Edits to a nanobody against a Chloroflexota nucleotidyl transferase domain

The target is a polymerase nucleotidyl transferase domain-containing protein from Chloroflexota.

Target sequence: MTALATETQLQALRERMRREQARAAKRAAEARAYLPEIVRILVARYGATRVVLFGSLARGDFDEDSDIDIAADNLAGVRLYRAMGELSRNAPCWVDLKPLDELPPAFCARVQDE

Starting nanobody, numbered sequentially rather than by an antibody scheme: EVQLQASGGGLVQAGGSLRLSCAASGSLGSNYVLAWYRQSPGKERELVAKSENGKIYVADSVKGRFTISNDAAKNTVDLQMNSLKPEDTAVYYCNAQLYYYRPDGLTISIVWGQGTQVTVSS

Predicted starting complex, target first:
């Protein structure tokens, strides 16, 4: 038989969930504040012409275990790993950097005005 | 497709002034950053000034001497460079960052103009 949760156990669970949500919100805000630096480095040092933010930070379900998911062009071989290390060095969490051609084509398309 | 056309470079004596102009062809959309970068020989390209949603950034090395201005009606961004020094010698590049928001992501397209040489003689 499954034991029913007590009111004390339910209160503890609600409090833990509140603390987890607060930590996640803080992590997401820190990650978003770092985005301009990610773009600056990729543009200035790596010649990126397209940068895509995707994953949980873009969707809004970022939590304290999440990485910042970035894709960019002009990254191959050692450049990818060098860029990933450089971006992550001062980041609030790991920056998971991928070559842009690993994303669905919709992320690569330019907006058509007409 | 957006293209950037930079102009206004040249040779000038120390203490002089130059105005760089950058014109965008095509639509920049609703969300964009326009910037000037420069690259001196043997150095990495560095941000000089940018305009983002009315916010202005100017690098510390040129603060008080350089002014960036944005004319949204003409899709231009200009860099007024005063009190020029030999260390300002570089190729200057206009740059645009175009932000495309999606429910599942954000795409930022980066466009570079051709470089324009600025040479400051002592």
């Amino acid at each position: 038989m499954t034991a029913l949760a007590t009111e004390t156990q339910l209160q503890a669970l609600r409090e833990r969930m509140r603390r987890e949500q607060a930590r996640a919100a803080k992590r997401a805000a820190e990650a978003r504040a770092y985005l301009p630096e990610i773009v600056r480095i990729l543009v200035a040092r790596y010649g990126a012409t397209r940068v895509v933010l995707f994953g949980s930070l873009a969707r809004g379900d970022f939590d304290e275990d999440s990485d910042i998911d970035i894709a960019a062009d002009n990254l191959a071989g050692v450049r990818l790993y060098r860029a990933m290390g450089e971006l992550s060095r001062n980041a609030p969490c790991w920056v998971d950097l991928k070559p842009l051609d690993e994303l669905p084509p919709a992320f690569c398309a330019r907006v058509q005005d007409e | 497709e957006v293209q950037l056309q930079a102009s206004g470079g040249g040779l000038v004596q120390a203490g002089g002034s130059l105005r760089l102009s950058c014109a965008a062809s095509g639509s920049l959309g609703s969300n964009y950053v326009l910037a000037w970068y420069r690259q001196s020989p043997g150095k990495e390209r560095e941000l000089v000034a940018k305009s983002e949603n009315g916010k202005i950034y100017v690098a510390d090395s040129v603060k008080g001497r350089f002014t960036i201005s944005n004319d949204a009606a003409k899709n231009t961004v200009d860099l007024q460079m005063n009190s020029l020094k030999p260390e300002d010698t570089a190729v200057y590049y206009c740059n645009a960052q175009l932000y495309y928001y999606r429910p599942d992501g954000l795409t930022i397209s980066i466009v570079w103009g051709q470089g324009t040489q600025v040479t400051v003689s002592s």

All structures are modeled, and the binding outcomes are predicted from them rather than measured.

The first mutant carries Ile110Phe, and its predicted association with the target is strongly disfavored relative to the parent sequence. Binder Ile110, in the CDR3 loop, lies against target Val43, Ala48, Thr49, Arg50 and Val51, and shares a backbone hydrogen bond with Thr49. The mutant cannot be placed reliably, suggesting that this site has no room for a rigid ring.

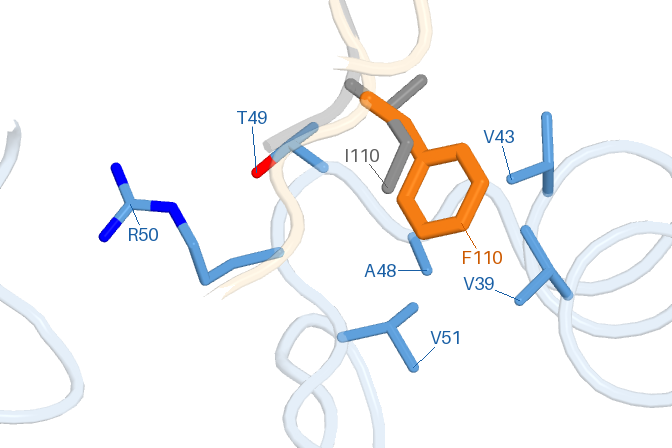
Ile110Phe laid onto the parent pose near target Val43, Thr49 and Arg50, with the old side chain gray, the new one orange and target residues blue. Each close-up shows one of several predicted models, with close polar atoms joined by dashes; the text counts only contacts that most of the models share.

For Ser27Asp, Asp104Tyr and Leu106Asn together, the prediction is a large loss. Binder Ser27, in CDR1, has no lasting contact, whereas Asp104 rests on target Phe107 and Leu106 pairs its backbone with target Leu53. No dependable pose emerges, and the edits cannot be judged separately.

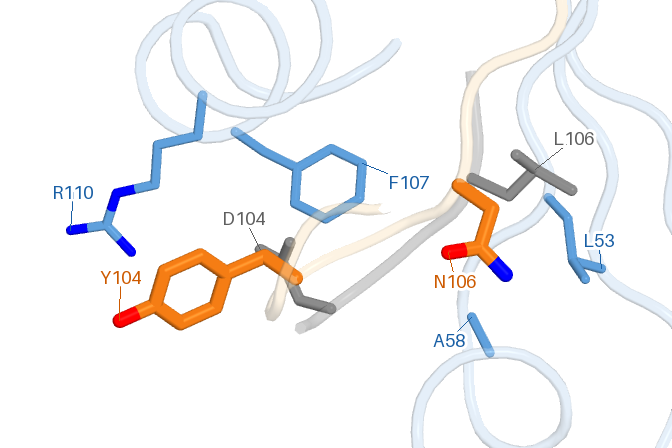
Asp104Tyr and Leu106Asn with target Leu53, Phe107 and Arg110.

With Thr107Ser, Ile108Arg and Ser109Asp, predicted affinity sinks far below that of the parent sequence. Binder Thr107 packs against target Arg50 and Val52, Ile108 pairs its backbone with target Val51, and Ser109 hydrogen-bonds to Arg50. The mutant has no reliable pose, so the cause is uncertain, although a charge at 108 may sit badly beside the target's valines.

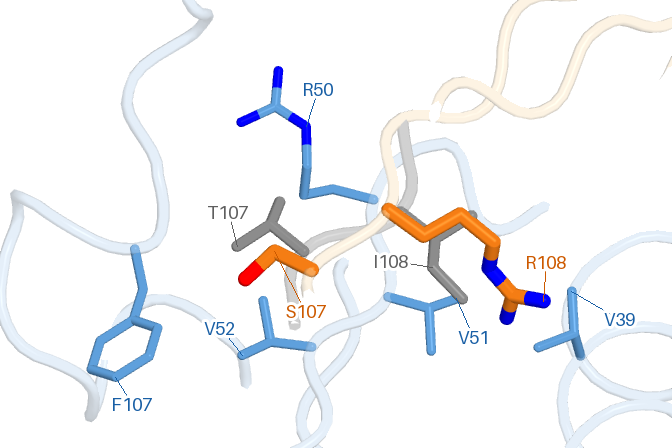
Thr107Ser and Ile108Arg laid onto the parent pose near target Val39, Arg50, Val51 and Val52.

Introducing Ser109Asp alone raises the predicted affinity. The serine's hydrogen bond to target Arg50 gives way to salt bridges with target Arg50 and Arg110, as suits a carboxylate between positive side chains. The preceding loss therefore probably involved the other edits. This mutant becomes the parent sequence.

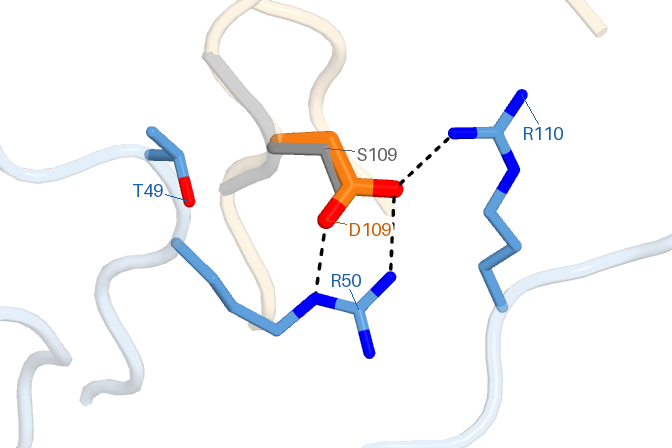
Ser109Asp with target Thr49, Arg50 and Arg110.

If Leu106Ile is made, the binder is expected to bind about equally well. The backbone hydrogen bond to target Leu53 survives, and the isoleucine adds packing against that residue, while binder Arg102 and Ile108 gain contact with target Phe107 and Val51, respectively. Either aliphatic side chain seems to serve, and leucine stays.

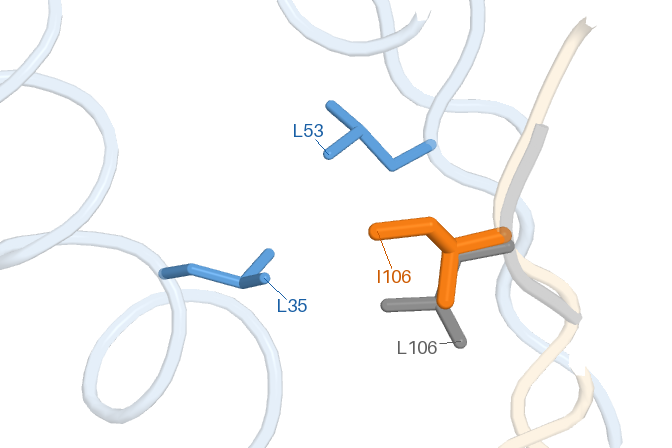
Leu106Ile with target Leu35 and Leu53.

The combination of Ser30Asp, Tyr57Trp and Tyr100Arg improves modeled target engagement. Binder positions 30, in CDR1, and 57, in CDR2, make no persistent contact before or after. In CDR3, Tyr100 lies against target Arg110 and Val111. Its replacement keeps the Val111 contact and forms a salt bridge with target Glu114, although it also approaches the like charge of Arg50. The bridge is a plausible source of the gain, but no mutant isolates it. All three edits enter the parent sequence.

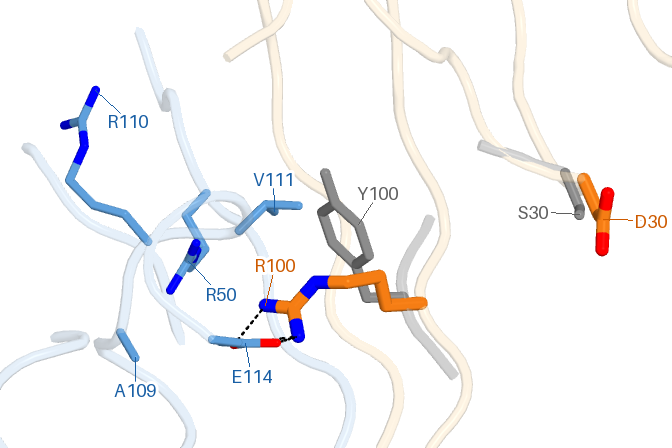
Tyr100Arg and Ser30Asp, with target Arg50, Arg110, Val111 and Glu114.

For the binder carrying Ile110Tyr, predicted association is heavily disfavored. The isoleucine fits against target Val43, Ala48 and Thr49, whereas the tyrosine mutant finds no credible pose. As with phenylalanine, the ring is probably too bulky, and a hydroxyl does not compensate.

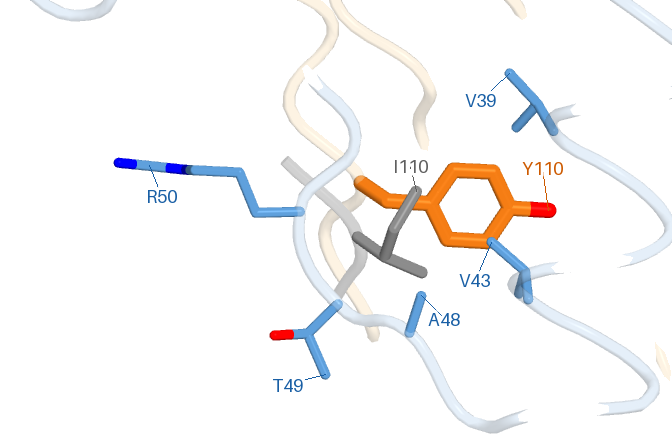
Ile110Tyr with target Val43, Ala48 and Thr49.

The prediction for Gly105His is a gain. Binder Gly105 only grazes target Leu53, Ala58 and Phe107. Histidine packs against target Val52, Phe54, Phe107 and Glu114 and hydrogen-bonds to Glu114, apparently filling vacant space with a ring that suits both nonpolar and acidic neighbors. Nearby, binder Arg102 gains a salt bridge and Thr107 a hydrogen bond with Glu114, and Asp104 bridges to target Arg110, although binder Ile110 loses touch with target Ala48. His105 joins the parent sequence.

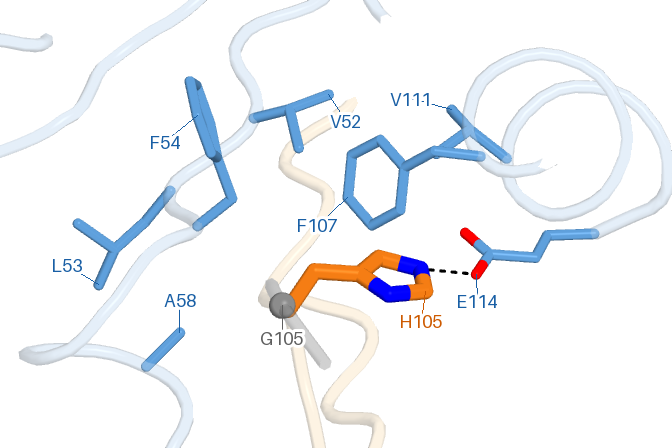
Gly105His with target Val52, Phe54, Phe107 and Glu114.

The Asp109Glu mutant's predicted affinity stays about level with the parent sequence. The aspartate forms a salt bridge with target Arg50, while the longer glutamate only brushes Thr49 and Arg50. Losing the bridge costs little, perhaps because the negative charge remains nearby. Aspartate is retained.

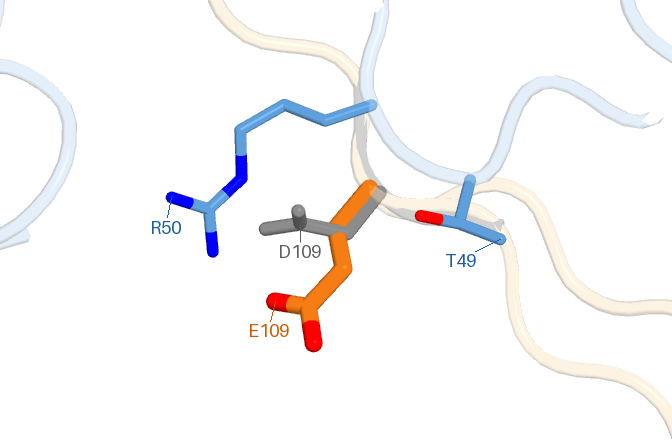
Asp109Glu with target Thr49 and Arg50.

Introducing His105Tyr leaves the computed affinity essentially unchanged. Tyrosine preserves the histidine's packing and its hydrogen bond to target Glu114, and extends to target Arg110 and Val111. A ring that can donate a hydrogen bond may be sufficient here, since the extra reach brings no clear benefit. The parent sequence keeps histidine.

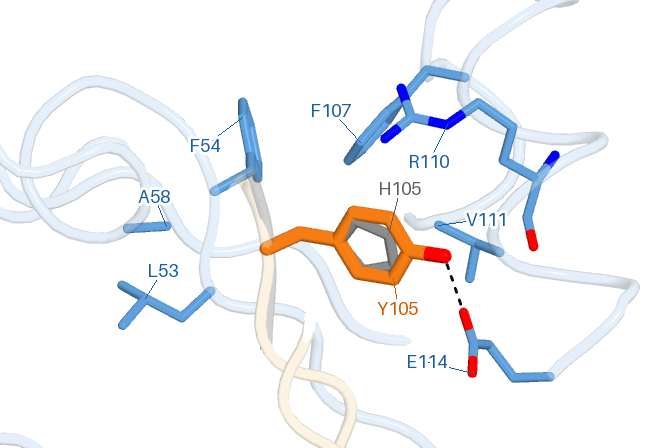
His105Tyr with target Phe54, Phe107, Arg110, Val111 and Glu114.

If Asp104Thr, Thr107Asp and Ile110Asp are made together, the binder is predicted to bind much worse. The original residues supply, respectively, a salt bridge to target Arg110, a hydrogen bond to Glu114 and packing against Val43. The mutant cannot be positioned with confidence. Carboxylates beside acidic Glu114 and nonpolar Val43 are both plausible liabilities, but their effects are not separated.

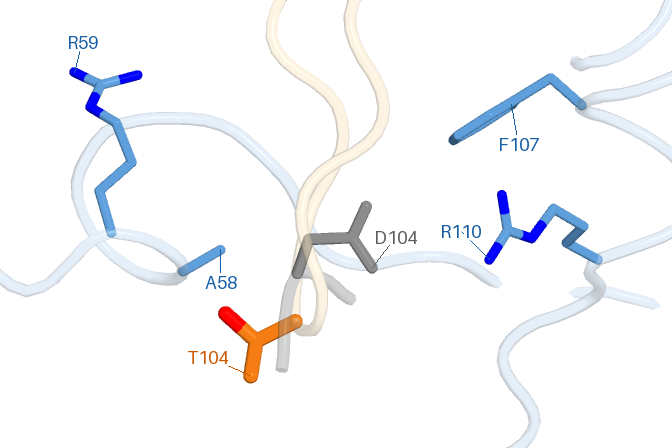
Asp104Thr with target Arg59, Phe107 and Arg110.

With Gln97Ile, modeled target engagement is comparable to that of the parent sequence. Binder Gln97, early in CDR3, skims target Val39 and Val43, and isoleucine makes no stable contact. Binder Ile108 gains packing against target Leu35, Val39 and Val51, while the framework loses the Glu44 salt bridge to target Arg45 and the Trp112 contact with Val43. These shifts may cancel, and the edit is not kept.

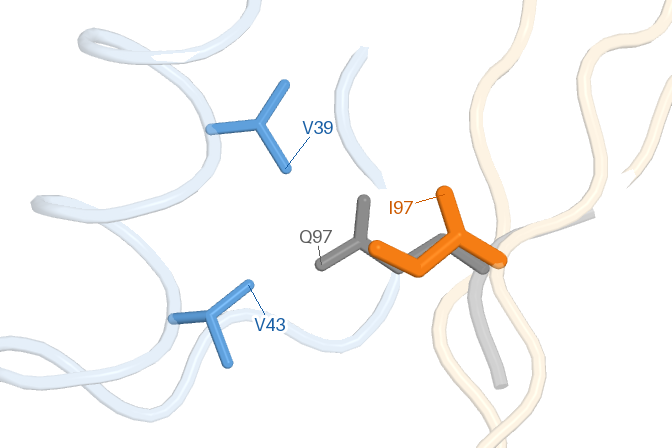
Gln97Ile with target Val39 and Val43.

For the binder carrying Ile108Leu, predicted association is disfavored. The backbone hydrogen bond to target Val51 persists, and leucine even adds packing against Val39 and Val51, so the contacts do not explain the loss. One possibility is that isoleucine, branched at its beta carbon, better supports an extended backbone.

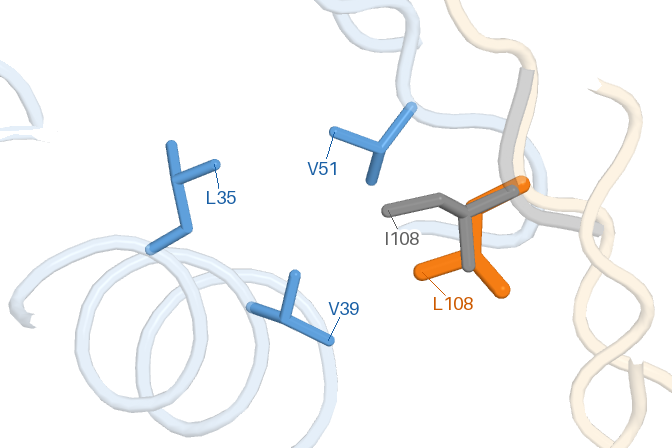
Ile108Leu with target Leu35, Val39 and Val51.

The prediction for Asp104Gln, His105Val and Ile110Gln together is a large loss. Binder Gln104 touches target Arg59 instead of bridging to Arg110. Val105 contacts target Phe107 and Arg110 but gives up Val52, Phe54 and Glu114, and binder Thr107 also loses its hydrogen bond to Glu114. Binder Gln110 keeps the backbone bond to target Thr49 but places a polar amide against Val43. Any of these changes may contribute, and new packing by binder Ile108 does not make up for them.

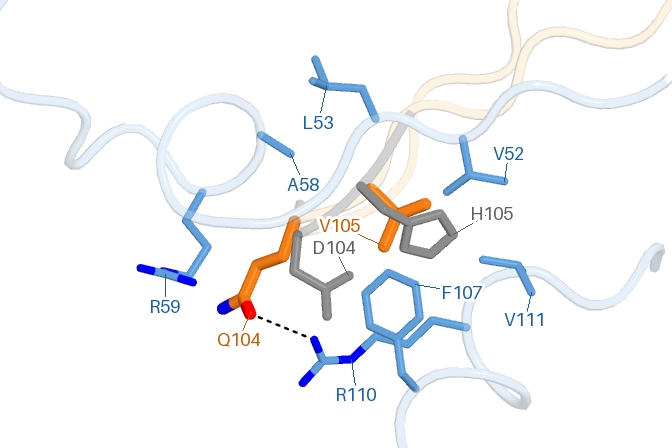
His105Val and Asp104Gln with target Val52, Arg59, Phe107 and Arg110.

The Gln97Asn mutant's predicted affinity falls below that of the parent sequence. The shorter amide keeps only a glancing contact with target Val39. Elsewhere, the salt bridge from binder Glu44 to target Arg45 disappears, as do the bonds from binder Arg102 and His105 to target Glu114. Since isoleucine is tolerated here without lasting contact, the effect is probably indirect, perhaps through the shape of the loop.

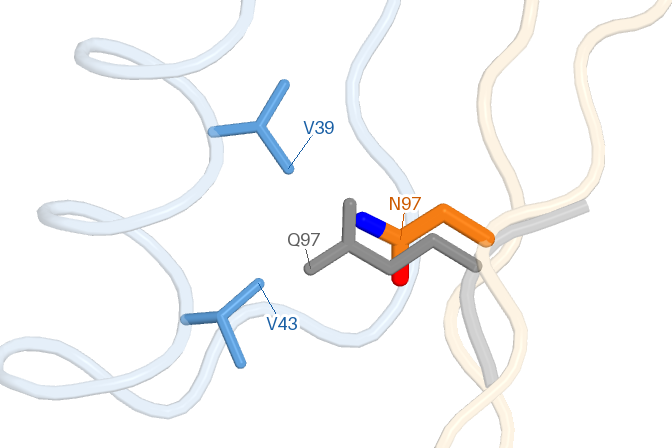
Gln97Asn with target Val39 and Val43.

Introducing Thr107Asp, Asp109Pro and Ile110Thr sharply lowers the predicted affinity. Binder Asp107 takes over the salt bridge to target Arg50 but forfeits the hydrogen bond to Glu114. Pro109 scarcely reaches the target, and Thr110 keeps its backbone bond to target Thr49 but packs only against Val43. The bridges from binder Glu44 and Asp104 and the His105 hydrogen bond also vanish, despite new packing on target Leu35 and Val39. The damage appears widespread and cannot be assigned to one edit.

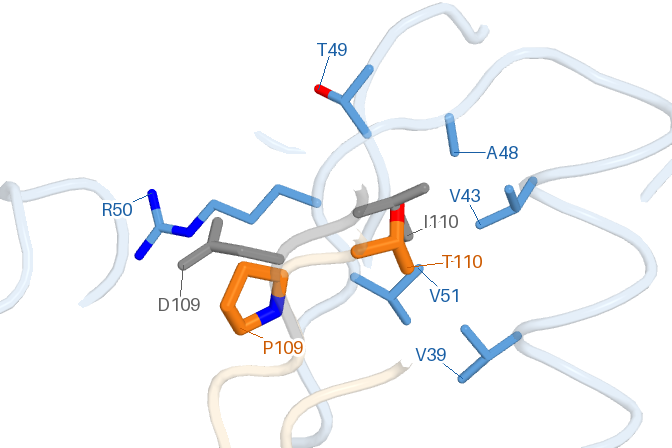
Ile110Thr and Asp109Pro with target Val43, Thr49 and Arg50.

The best design overall carries Ser30Asp, Tyr57Trp, Tyr100Arg, Gly105His and Ser109Asp. It has a confidently modeled interface and is predicted to bind far better than the starting nanobody.

Final sequence: EVQLQASGGGLVQAGGSLRLSCAASGSLGDNYVLAWYRQSPGKERELVAKSENGKIWVADSVKGRFTISNDAAKNTVDLQMNSLKPEDTAVYYCNAQLYRYRPDHLTIDIVWGQGTQVTVSS

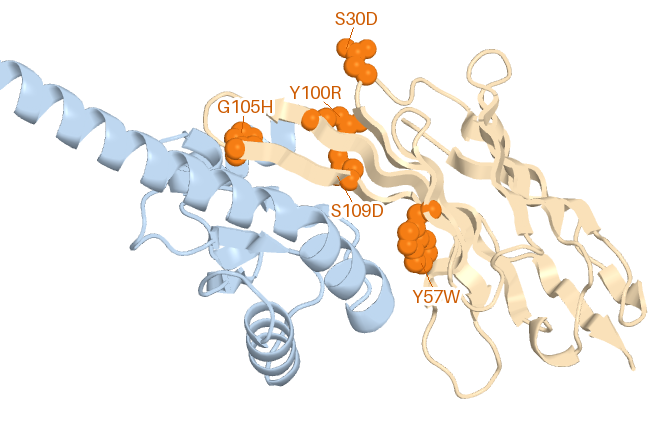
The whole final complex, with the target pale blue, the binder pale orange and side chains that differ from the start as orange spheres.

Against this target, the predictions favor an extended CDR3 whose positions 106, 108 and 110 pair their backbones with target Leu53, Val51 and Thr49. Leucine or isoleucine serves at 106, while isoleucine is preferred at 108 and 110. Binder position 105 benefits from a hydrogen-bonding ring, histidine or tyrosine, that lies against target Val52, Phe54 and Phe107 and reaches Glu114. An acidic residue at 109 complements target Arg50. In the best model, binder Asp104 pairs with target Arg110, and binder Arg102 and Thr107 engage Glu114, while framework Tyr37, Glu44 and Trp112 meet target Ala44, Arg45 and Val43, respectively.

The predictions argue against aromatic rings at binder position 110, leucine at 108 and asparagine at 97. Polar residues at 110, aspartate at 107 and replacements of Asp104 also fare badly, though only in combination with other edits. Extra packing alone does not ensure a predicted gain, and the designs that improve combine the backbone pairing with well-matched charges and hydrogen bonds.